An arginine on a helix of the IraD/Gp25-like domain-containing protein from Pseudomonadota is the landmark of this site. The same helix carries a proline, two valines and an aspartate, and a strand runs alongside it.

Target sequence: MTTPITYTSITAAHWQPALGTSGAVVEGLRDIDQSIRIILTTPKGADAHRPDFGSNLHLYIDWPVNRVTPHLVRETVDALRRWETRISVVQVQVLIEESQIRVRVQWRVADGVTQLTEVPYARAA

Starting design, a helical minibinder of 64 residues: SKFEKLLDVIYDYLAEKKGEDYAEAMVDILEDEAKDDFELLLELLIIYDFTEEEYKEIMEKLNQ

Here is the predicted structure of the unmutated complex.
């Protein structure tokens, strides 16, 4: 079934068995946020039943900081486009703060409001 | 071509701001993903960790 995507359309697509306990749109977005975190933090090969699931972000952990960011962005986009098909990726940022690298993903569902998910990656060298 | 000119502008910008190693890596990836499509390259600049300010500066240099 294909309908114009609005907040109402999102709610209809994400029905909940216990509607009295939560907002269906909020829970659907939280599910997607969790999925993104799992995809980006699960190394490909870690799930023996699905060896392609996850991301290759872990392969860059020892790379020089001055060359790593473009690869982190590309891998993040590729993994999410493959495994989280409900979203459009709006932007991926790589944040280097003192001793930490974080990957920040801006995403949305169809015509929805842009959402933000941020995952830790590694300590900066 | 306009596509090639944009890649050159991106390289020069990034090499100055972030170093030649970063510029080479990013431009190689952008060229591979954009596949000679100028409009797609513009979209990738937005998706791939460029700030609005960086995007505006690159476009200014392209139009010089």
């Amino acid at each position: 079934m294909t309908t114009p995507i609005t907040y109402t359309s999102i709610t209809a697509a994400h029905w909940q068995p216990a509607l009295g306990t939560s907002g269906a749109v909020v829970e659907g977005l939280r599910d997607i946020d969790q999925s993104i975190r799992i995809i980006l933090t699960t190394p490909k090969g870690a799930d023996a039943h699905r060896p392609d699931f996850g991301s290759n972000l872990h392969l860059y952990i020892d790379w020089p900081v001055n060359r790593v960011t473009p690869h982190l962005v590309r891998e993040t986009v590729d993994a999410l486009r493959r495994w989280e098909t409900r979203i459009s990726v709006v932007q991926v940022q790589v944040l280097i703060e003192e001793s930490q690298i974080r990957v920040r993903v801006q995403w949305r569902v169809a015509d929805g409001v842009t959402q933000l998910t941020e995952v830790p990656y590694a300590r900066a060298a | 071509s306009k596509f090639e000119k944009l890649l050159d502008v991106i390289y020069d910008y990034l090499a100055e701001k972030k170093g030649e190693d970063y510029a080479e890596a990013m431009v190689d990836i952008l060229e591979d993903e954009a596949k000679d499509d100028f409009e797609l390259l513009l979209e990738l600049l937005i998706i791939y960790d460029f700030t609005e300010e960086e995007y505006k500066e690159i476009m200014e240099k392209l139009n010089q």

All structures and outcomes here are computed, not measured. Each trial makes replacements in the binder and is compared with the parent, the best design up to that point.

## Trial 1: E24L+I47A

Binder Glu24, in helix 2, forms a salt bridge with target Arg67, and Ile47, in helix 3, shares a backbone hydrogen bond with target Val92. What does E24L+I47A do?

Prediction: The pair is predicted to be strongly damaging, and no reliable complex emerges. Leucine cannot form the salt bridge, and alanine may give the backbone bond too little support. Either could be responsible.

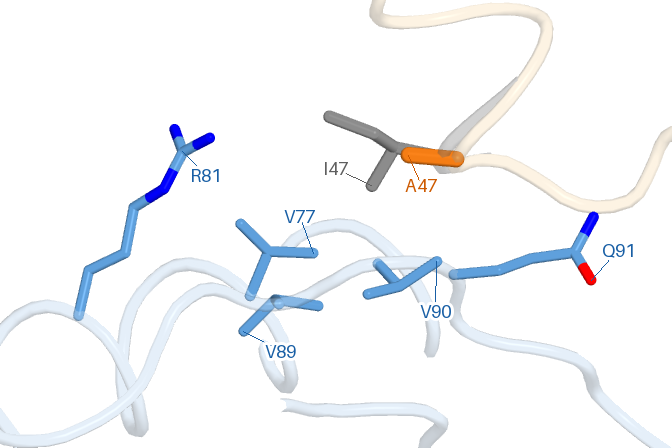
I47A overlaid on the parent's pose near target Val77, Arg81 and Gln91, with the old side chain gray, the new one orange and target residues blue. Throughout, dashed lines are the polar contacts of just the one model drawn; the text follows the consensus of the predictions, so the two can differ.

## Trial 2: D21E+E24H

Binder Asp21, in helix 2, hydrogen-bonds to target Asn66 and lies against target Arg67, with which both it and Glu24 form salt bridges. How does D21E+E24H fare?

Prediction: It is computed to be favorable and becomes the parent. Glu21 keeps the bond to Asn66, His24 has no lasting contact, and both salt bridges disappear. Elsewhere, binder Tyr48 now meets target Val77 and binder Asp49 meets target Thr69, so improved seating may outweigh the lost charge pairs.

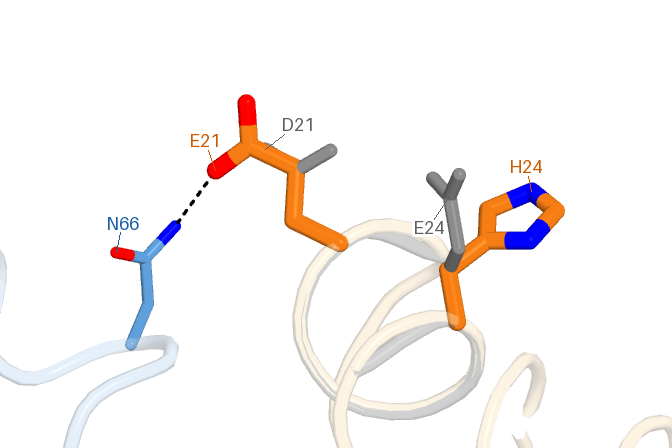
D21E+E24H near target Asn66, with the old binder superimposed on the new pose.

## Trial 3: I29W+E52L

Binder Ile29, in helix 2, nestles among target Pro70, His71 and Arg74, while Glu52, in helix 4, touches target Tyr7. What follows from I29W+E52L?

Prediction: The result is computed to be highly unfavorable, and the binder can no longer be placed with confidence. Tryptophan may be too bulky for the space at position 29, although E52L could also contribute.

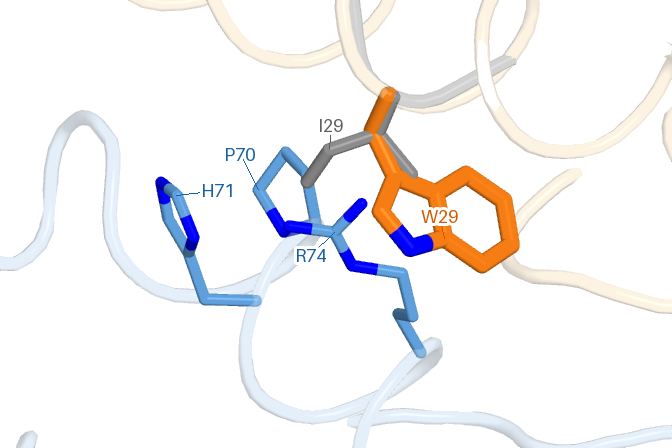
I29W overlaid on the parent's pose beside target Pro70, His71 and Arg74.

## Trial 4: A25P+L45A

Binder Ala25, in helix 2, rests on target Pro70, whereas Leu45, in helix 3, has no persistent target contact. What is the effect of A25P+L45A?

Prediction: These replacements are predicted to be severely damaging. Pro25 still touches target Pro70, but binder Glu33 no longer lies against target Arg74. Proline lacks the amide hydrogen used in helical bonding and may distort helix 2, while trimming Leu45 may loosen the binder's fold.

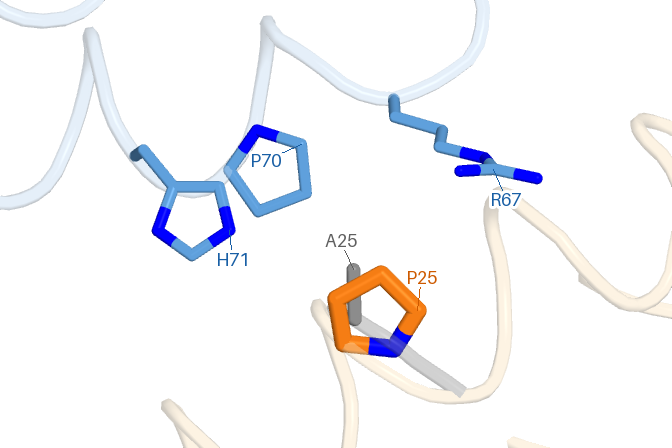
A25P beside target Arg67, Pro70 and His71.

## Trial 5: I29L+D49L

Binder Ile29 contacts target Pro70, His71 and Arg74. Asp49, in a binder loop, touches target Thr69 and Gln93 and hydrogen-bonds to the backbones of target Val92 and Val94. How does I29L+D49L compare?

Prediction: It is computed to be very unfavorable, leaving the docking uncertain. Leucine branches differently from isoleucine and cannot make aspartate's polar contacts, so the fit could suffer at either position.

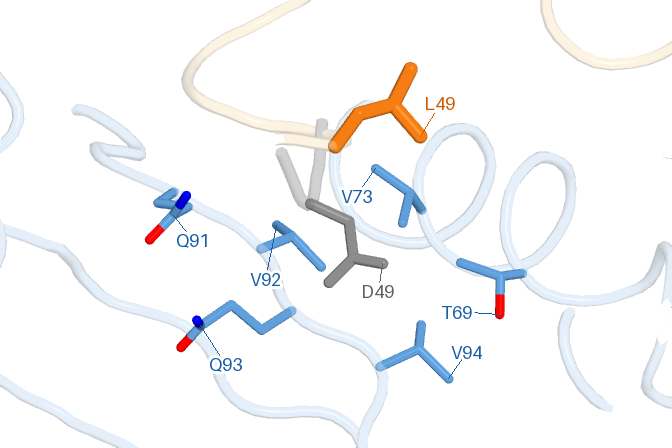
D49L overlaid on the parent's pose near target Thr69, Val92, Gln93 and Val94.

## Trial 6: I46Y+E52L

The backbone of binder Ile46, in helix 3, hydrogen-bonds to target Gln91, and binder Glu52 leans on target Tyr7. What happens with I46Y+E52L?

Prediction: The combination is predicted to be strongly damaging, with no dependable bound arrangement. Tyrosine may crowd the target strand. E52L also appears in trial 3 and could be a shared cause, but neither trial separates it from its partner.

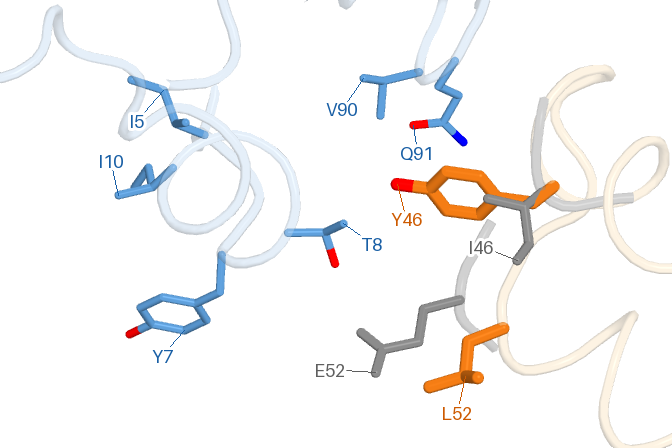
I46Y+E52L near target Tyr7, Ile10 and Gln91.

## Trial 7: E21D

Binder Glu21 hydrogen-bonds to Asn66 in a target loop. What comes of shortening it by one carbon with E21D?

Prediction: This reversal is computed to be unfavorable. Asp21 touches target Arg67 instead of Asn66, binder Asp32 loses its salt bridge to target Arg74, and binder Asp49 parts from target Thr69. With His24 present, glutamate is thus the preferred acid, perhaps because its reach lets the rest of the binder settle.

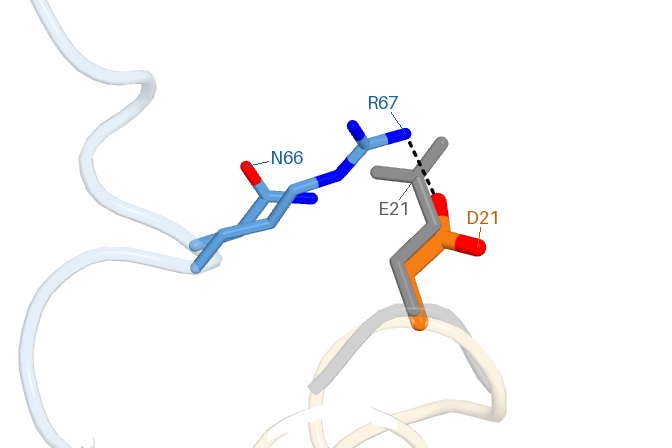
E21D beside target Asn66 and Arg67.

## Trial 8: Y48V

Binder Tyr48, in helix 3, lies across target Val73, Arg74 and Val77. How does the interface respond to Y48V?

Prediction: This single replacement is predicted to be severely damaging, and no convincing complex remains. Valine is hydrophobic but probably too short to cover the patch that the ring spans, and it is also a poor helix former.

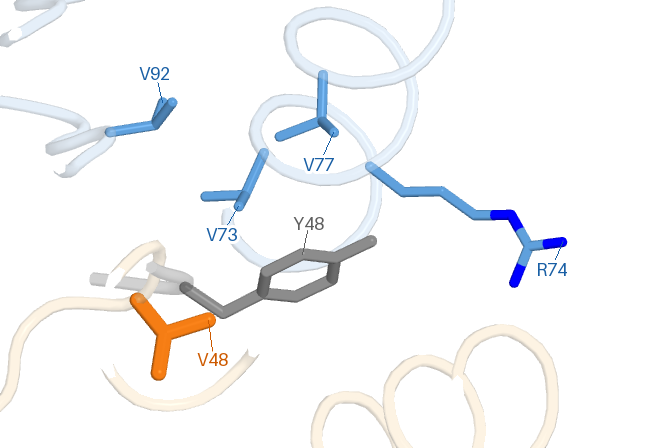
Y48V facing target Val73, Arg74 and Val77.

## Trial 9: E21A+D49E

Binder Glu21 bonds to target Asn66, while binder Asp49 contacts target Thr69 and the strand from Val92 to Val94. What does E21A+D49E bring?

Prediction: The pair is computed to be highly unfavorable, and the binder's position becomes unclear. Alanine cannot make a side-chain hydrogen bond, and glutamate may be too long to sit beside the strand. Their effects cannot be separated here.

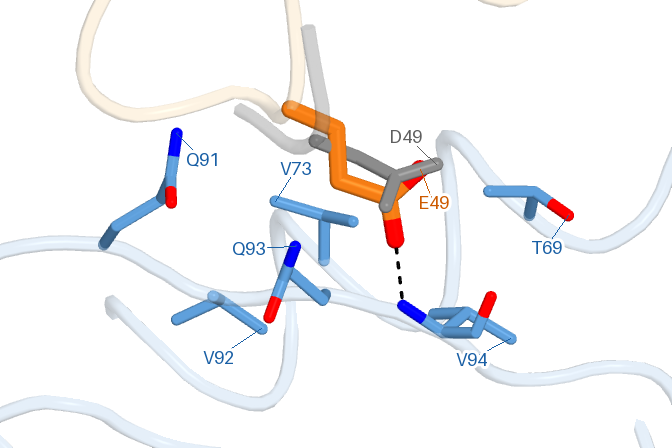
D49E near target Thr69, Val92, Gln93 and Val94.

## Trial 10: Y22S

Binder Tyr22, in helix 2, covers target Thr69 and Pro70. Where does Y22S leave the design?

Prediction: Serine is predicted to be strongly damaging, yielding no trustworthy placement. It retains a hydroxyl but has no ring, which suggests that the broad aromatic surface is what counts. Aromatic rings often stack well against proline.

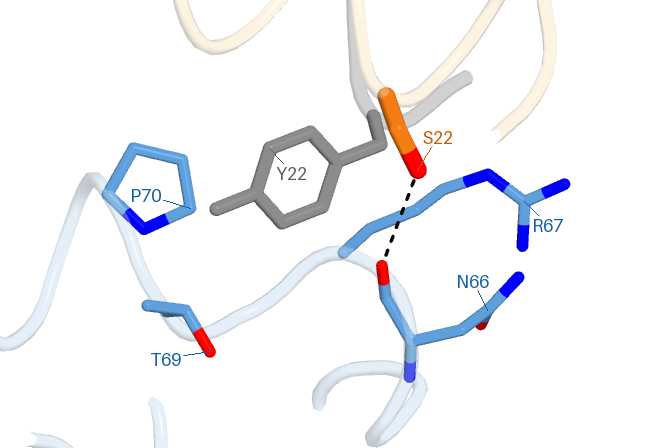
Y22S beside target Thr69 and Pro70.

## Trial 11: D32Y+Y48M

Binder Asp32, in helix 2, pairs with the charge of target Arg74, and binder Tyr48 touches that arginine and target Val73 and Val77. How does D32Y+Y48M perform?

Prediction: It is computed to be very unfavorable, without a well-defined complex. Tyrosine cannot supply the salt bridge, and flexible methionine may be a poor substitute for a flat ring. The latter agrees with trial 8, though either replacement could be at fault.

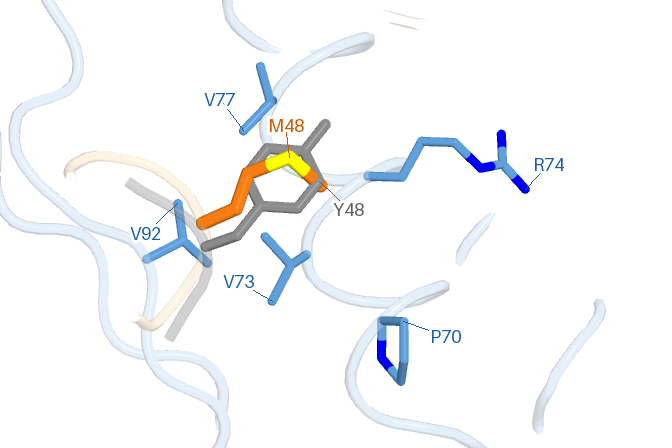
Y48M near target Val73, Arg74 and Val77.

## Trial 12: I47V+F50W

Binder Ile47 and loop residue Phe50 hydrogen-bond through their backbones to target Val92 and Gln91, respectively. What results from I47V+F50W?

Prediction: Together they are predicted to be severely damaging. Both bonds persist, and the Trp50 backbone adds one to target Tyr7, so the contacts do not explain the result.

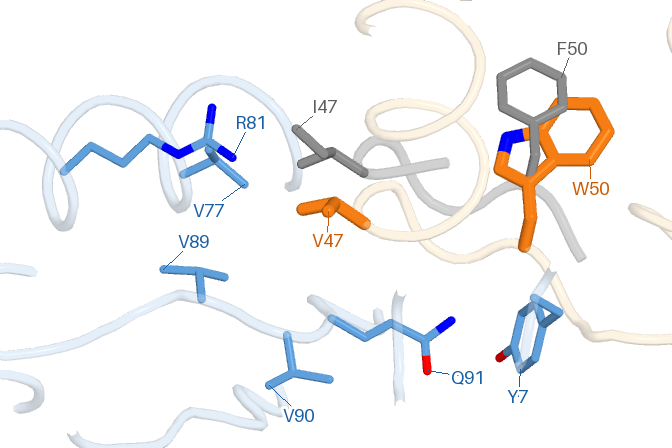
I47V+F50W among target Tyr7, Val77, Arg81 and Gln91.

## Trial 13: F50Y

Binder Phe50 engages target Gln91 through its backbone. What does adding a ring hydroxyl with F50Y do?

Prediction: Tyrosine is computed to be unfavorable. The bond to Gln91 remains, but binder Asp32 loses its salt bridge to target Arg74 and binder Asp49 its contact with target Thr69. A ring larger or more polar than phenylalanine's may shift the binder, which would also fit trial 12.

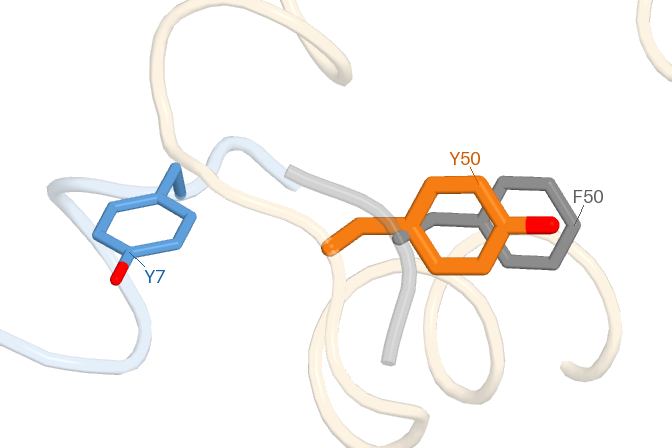
F50Y near target Tyr7.

## Trial 14: D49G

Binder Asp49 touches target Thr69 and Gln93, pairs backbone to backbone with target Val92, and bonds to the main chain of target Val94. What happens when D49G removes its side chain?

Prediction: Glycine is predicted to be advantageous, and this variant becomes the parent. Of those contacts, only the bond to Val92 survives. Glycine's small size and conformational freedom may let the loop meet the strand with less strain. That would fit the results with leucine and glutamate, although each came with another replacement.

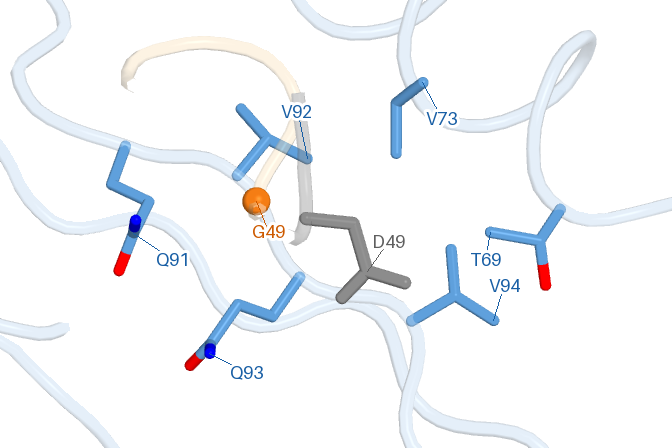
D49G beside target Thr69, Val92, Gln93 and Val94.

## Trial 15: E33K+L62F

Binder Glu33, in helix 2, rests against target Arg74 in a salt bridge and is also close to the like charge of target Asp78. Binder Leu62, in helix 4, has no regular target contact. How does E33K+L62F fare?

Prediction: The pair is computed to be favorable, and both replacements pass into the parent. Lys33 still lies against Arg74 and now forms a salt bridge with Asp78, while Phe62 gains no lasting contact. Turning repulsion into attraction is a plausible reason, but Phe62 could contribute through the fold.

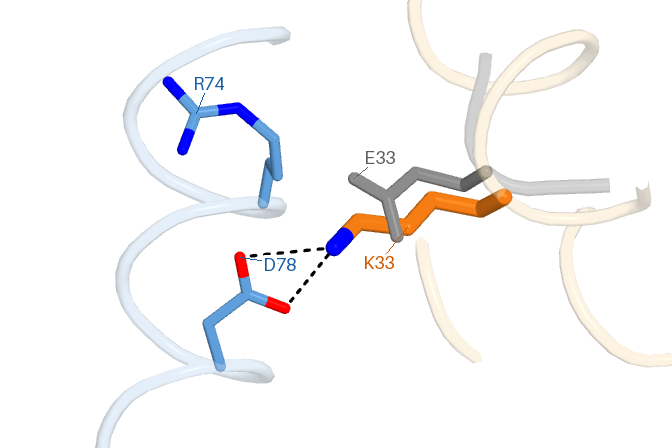
E33K beside target Arg74 and Asp78.

## Trial 16: M26L+L45I

Binder Met26, in helix 2, presses on target Pro70, and binder Leu45 has no consistent target partner. What is the outcome of M26L+L45I?

Prediction: Although conservative, the pair is predicted to be strongly damaging. Leu26 still meets Pro70, Ile45 gains no partner, and the binder's Phe50 backbone adds a bond to target Tyr7. These contacts do not account for the decline, though altered branching might disturb the binder's core.

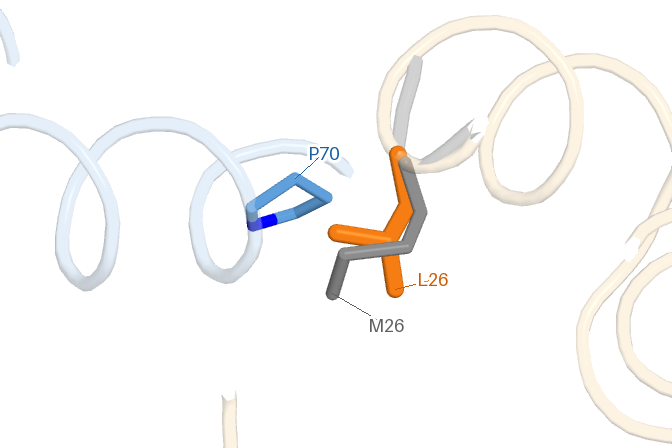
M26L at target Pro70, with the old binder superimposed on the new pose.

## Trial 17: K33Q+I46V

Binder Lys33 touches target Arg74 and pairs with target Asp78, while the backbone of binder Ile46 bonds to target Gln91. How does K33Q+I46V compare?

Prediction: It is computed to be unfavorable. Gln33 keeps the Arg74 contact but loses the salt bridge. Val46 keeps its bond and touches target Tyr7 and Ile10, binder Leu42 reaches target Ile5, and binder Tyr55 reaches target Ile5 and Thr6. The lost charge pair may outweigh these additions, or valine may suit helix 3 less well.

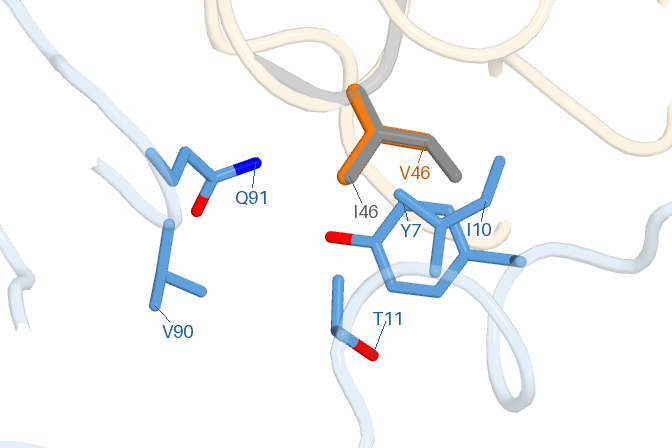
I46V near target Tyr7, Ile10 and Gln91, with the old binder superimposed on the new pose.

## Trial 18: D28E

Binder Asp28, in helix 2, makes no sustained contact with the target. What does D28E do?

Prediction: The replacement is predicted to be tolerated, with essentially no change, and the parent is retained. Glu28 also finds no stable partner, so the extra length probably matters little.

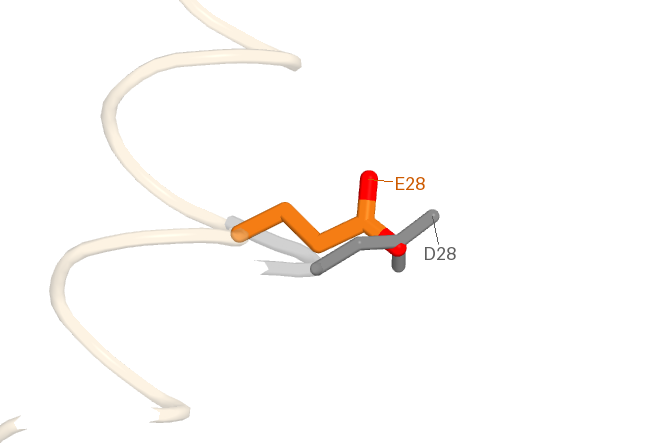
D28E, with no target residue close enough to be drawn.

## The best design and what the target wants

The best design carries D21E+E24H+E33K+D49G+L62F. It is computed to be far more favorable than the start, and its interface is modelled with confidence.

Its sequence: SKFEKLLDVIYDYLAEKKGEEYAHAMVDILEDKAKDDFELLLELLIIYGFTEEEYKEIMEKFNQ

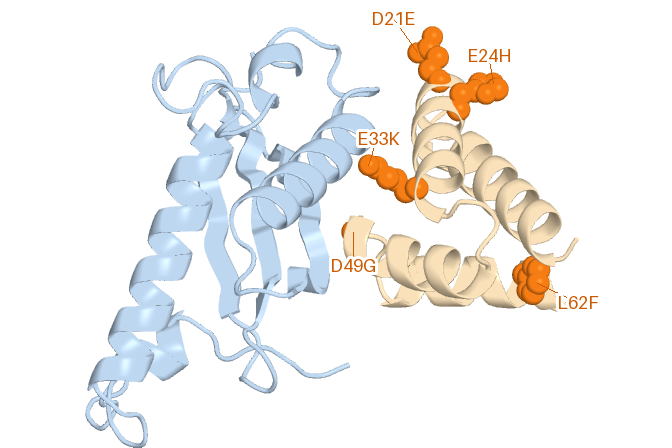
The whole final complex, with the target pale blue, the binder pale orange and side chains that differ from the start as orange spheres.

Along the target helix, the predictions favor closely fitted aromatic and hydrophobic side chains. The clearest cases are binder Tyr22 over target Thr69 and Pro70, and binder Tyr48 across target Val73, Arg74 and Val77. Binder Ala25, Met26 and Ile29 complete the surface around Pro70, though the evidence for them comes from paired replacements.

Along the target strand, they favor backbone hydrogen bonds, from binder Ile46 and Phe50 to target Gln91 and from binder Ile47 and Gly49 to target Val92. Ile47 also touches target Val77. Glycine is preferred to aspartate at 49, and phenylalanine to tyrosine at 50.

At the edges, they favor glutamate over aspartate at binder position 21, which pairs with target Arg67 in the final model, and probably lysine at 33, opposite target Asp78. They argue against shrinking either interface tyrosine and, less directly, against proline in helix 2, added bulk at 29 or 49, and reshaping the hydrophobic side chains of helices 2 and 3. Extra contacts near the target's N-terminus do not by themselves signal stronger predicted binding.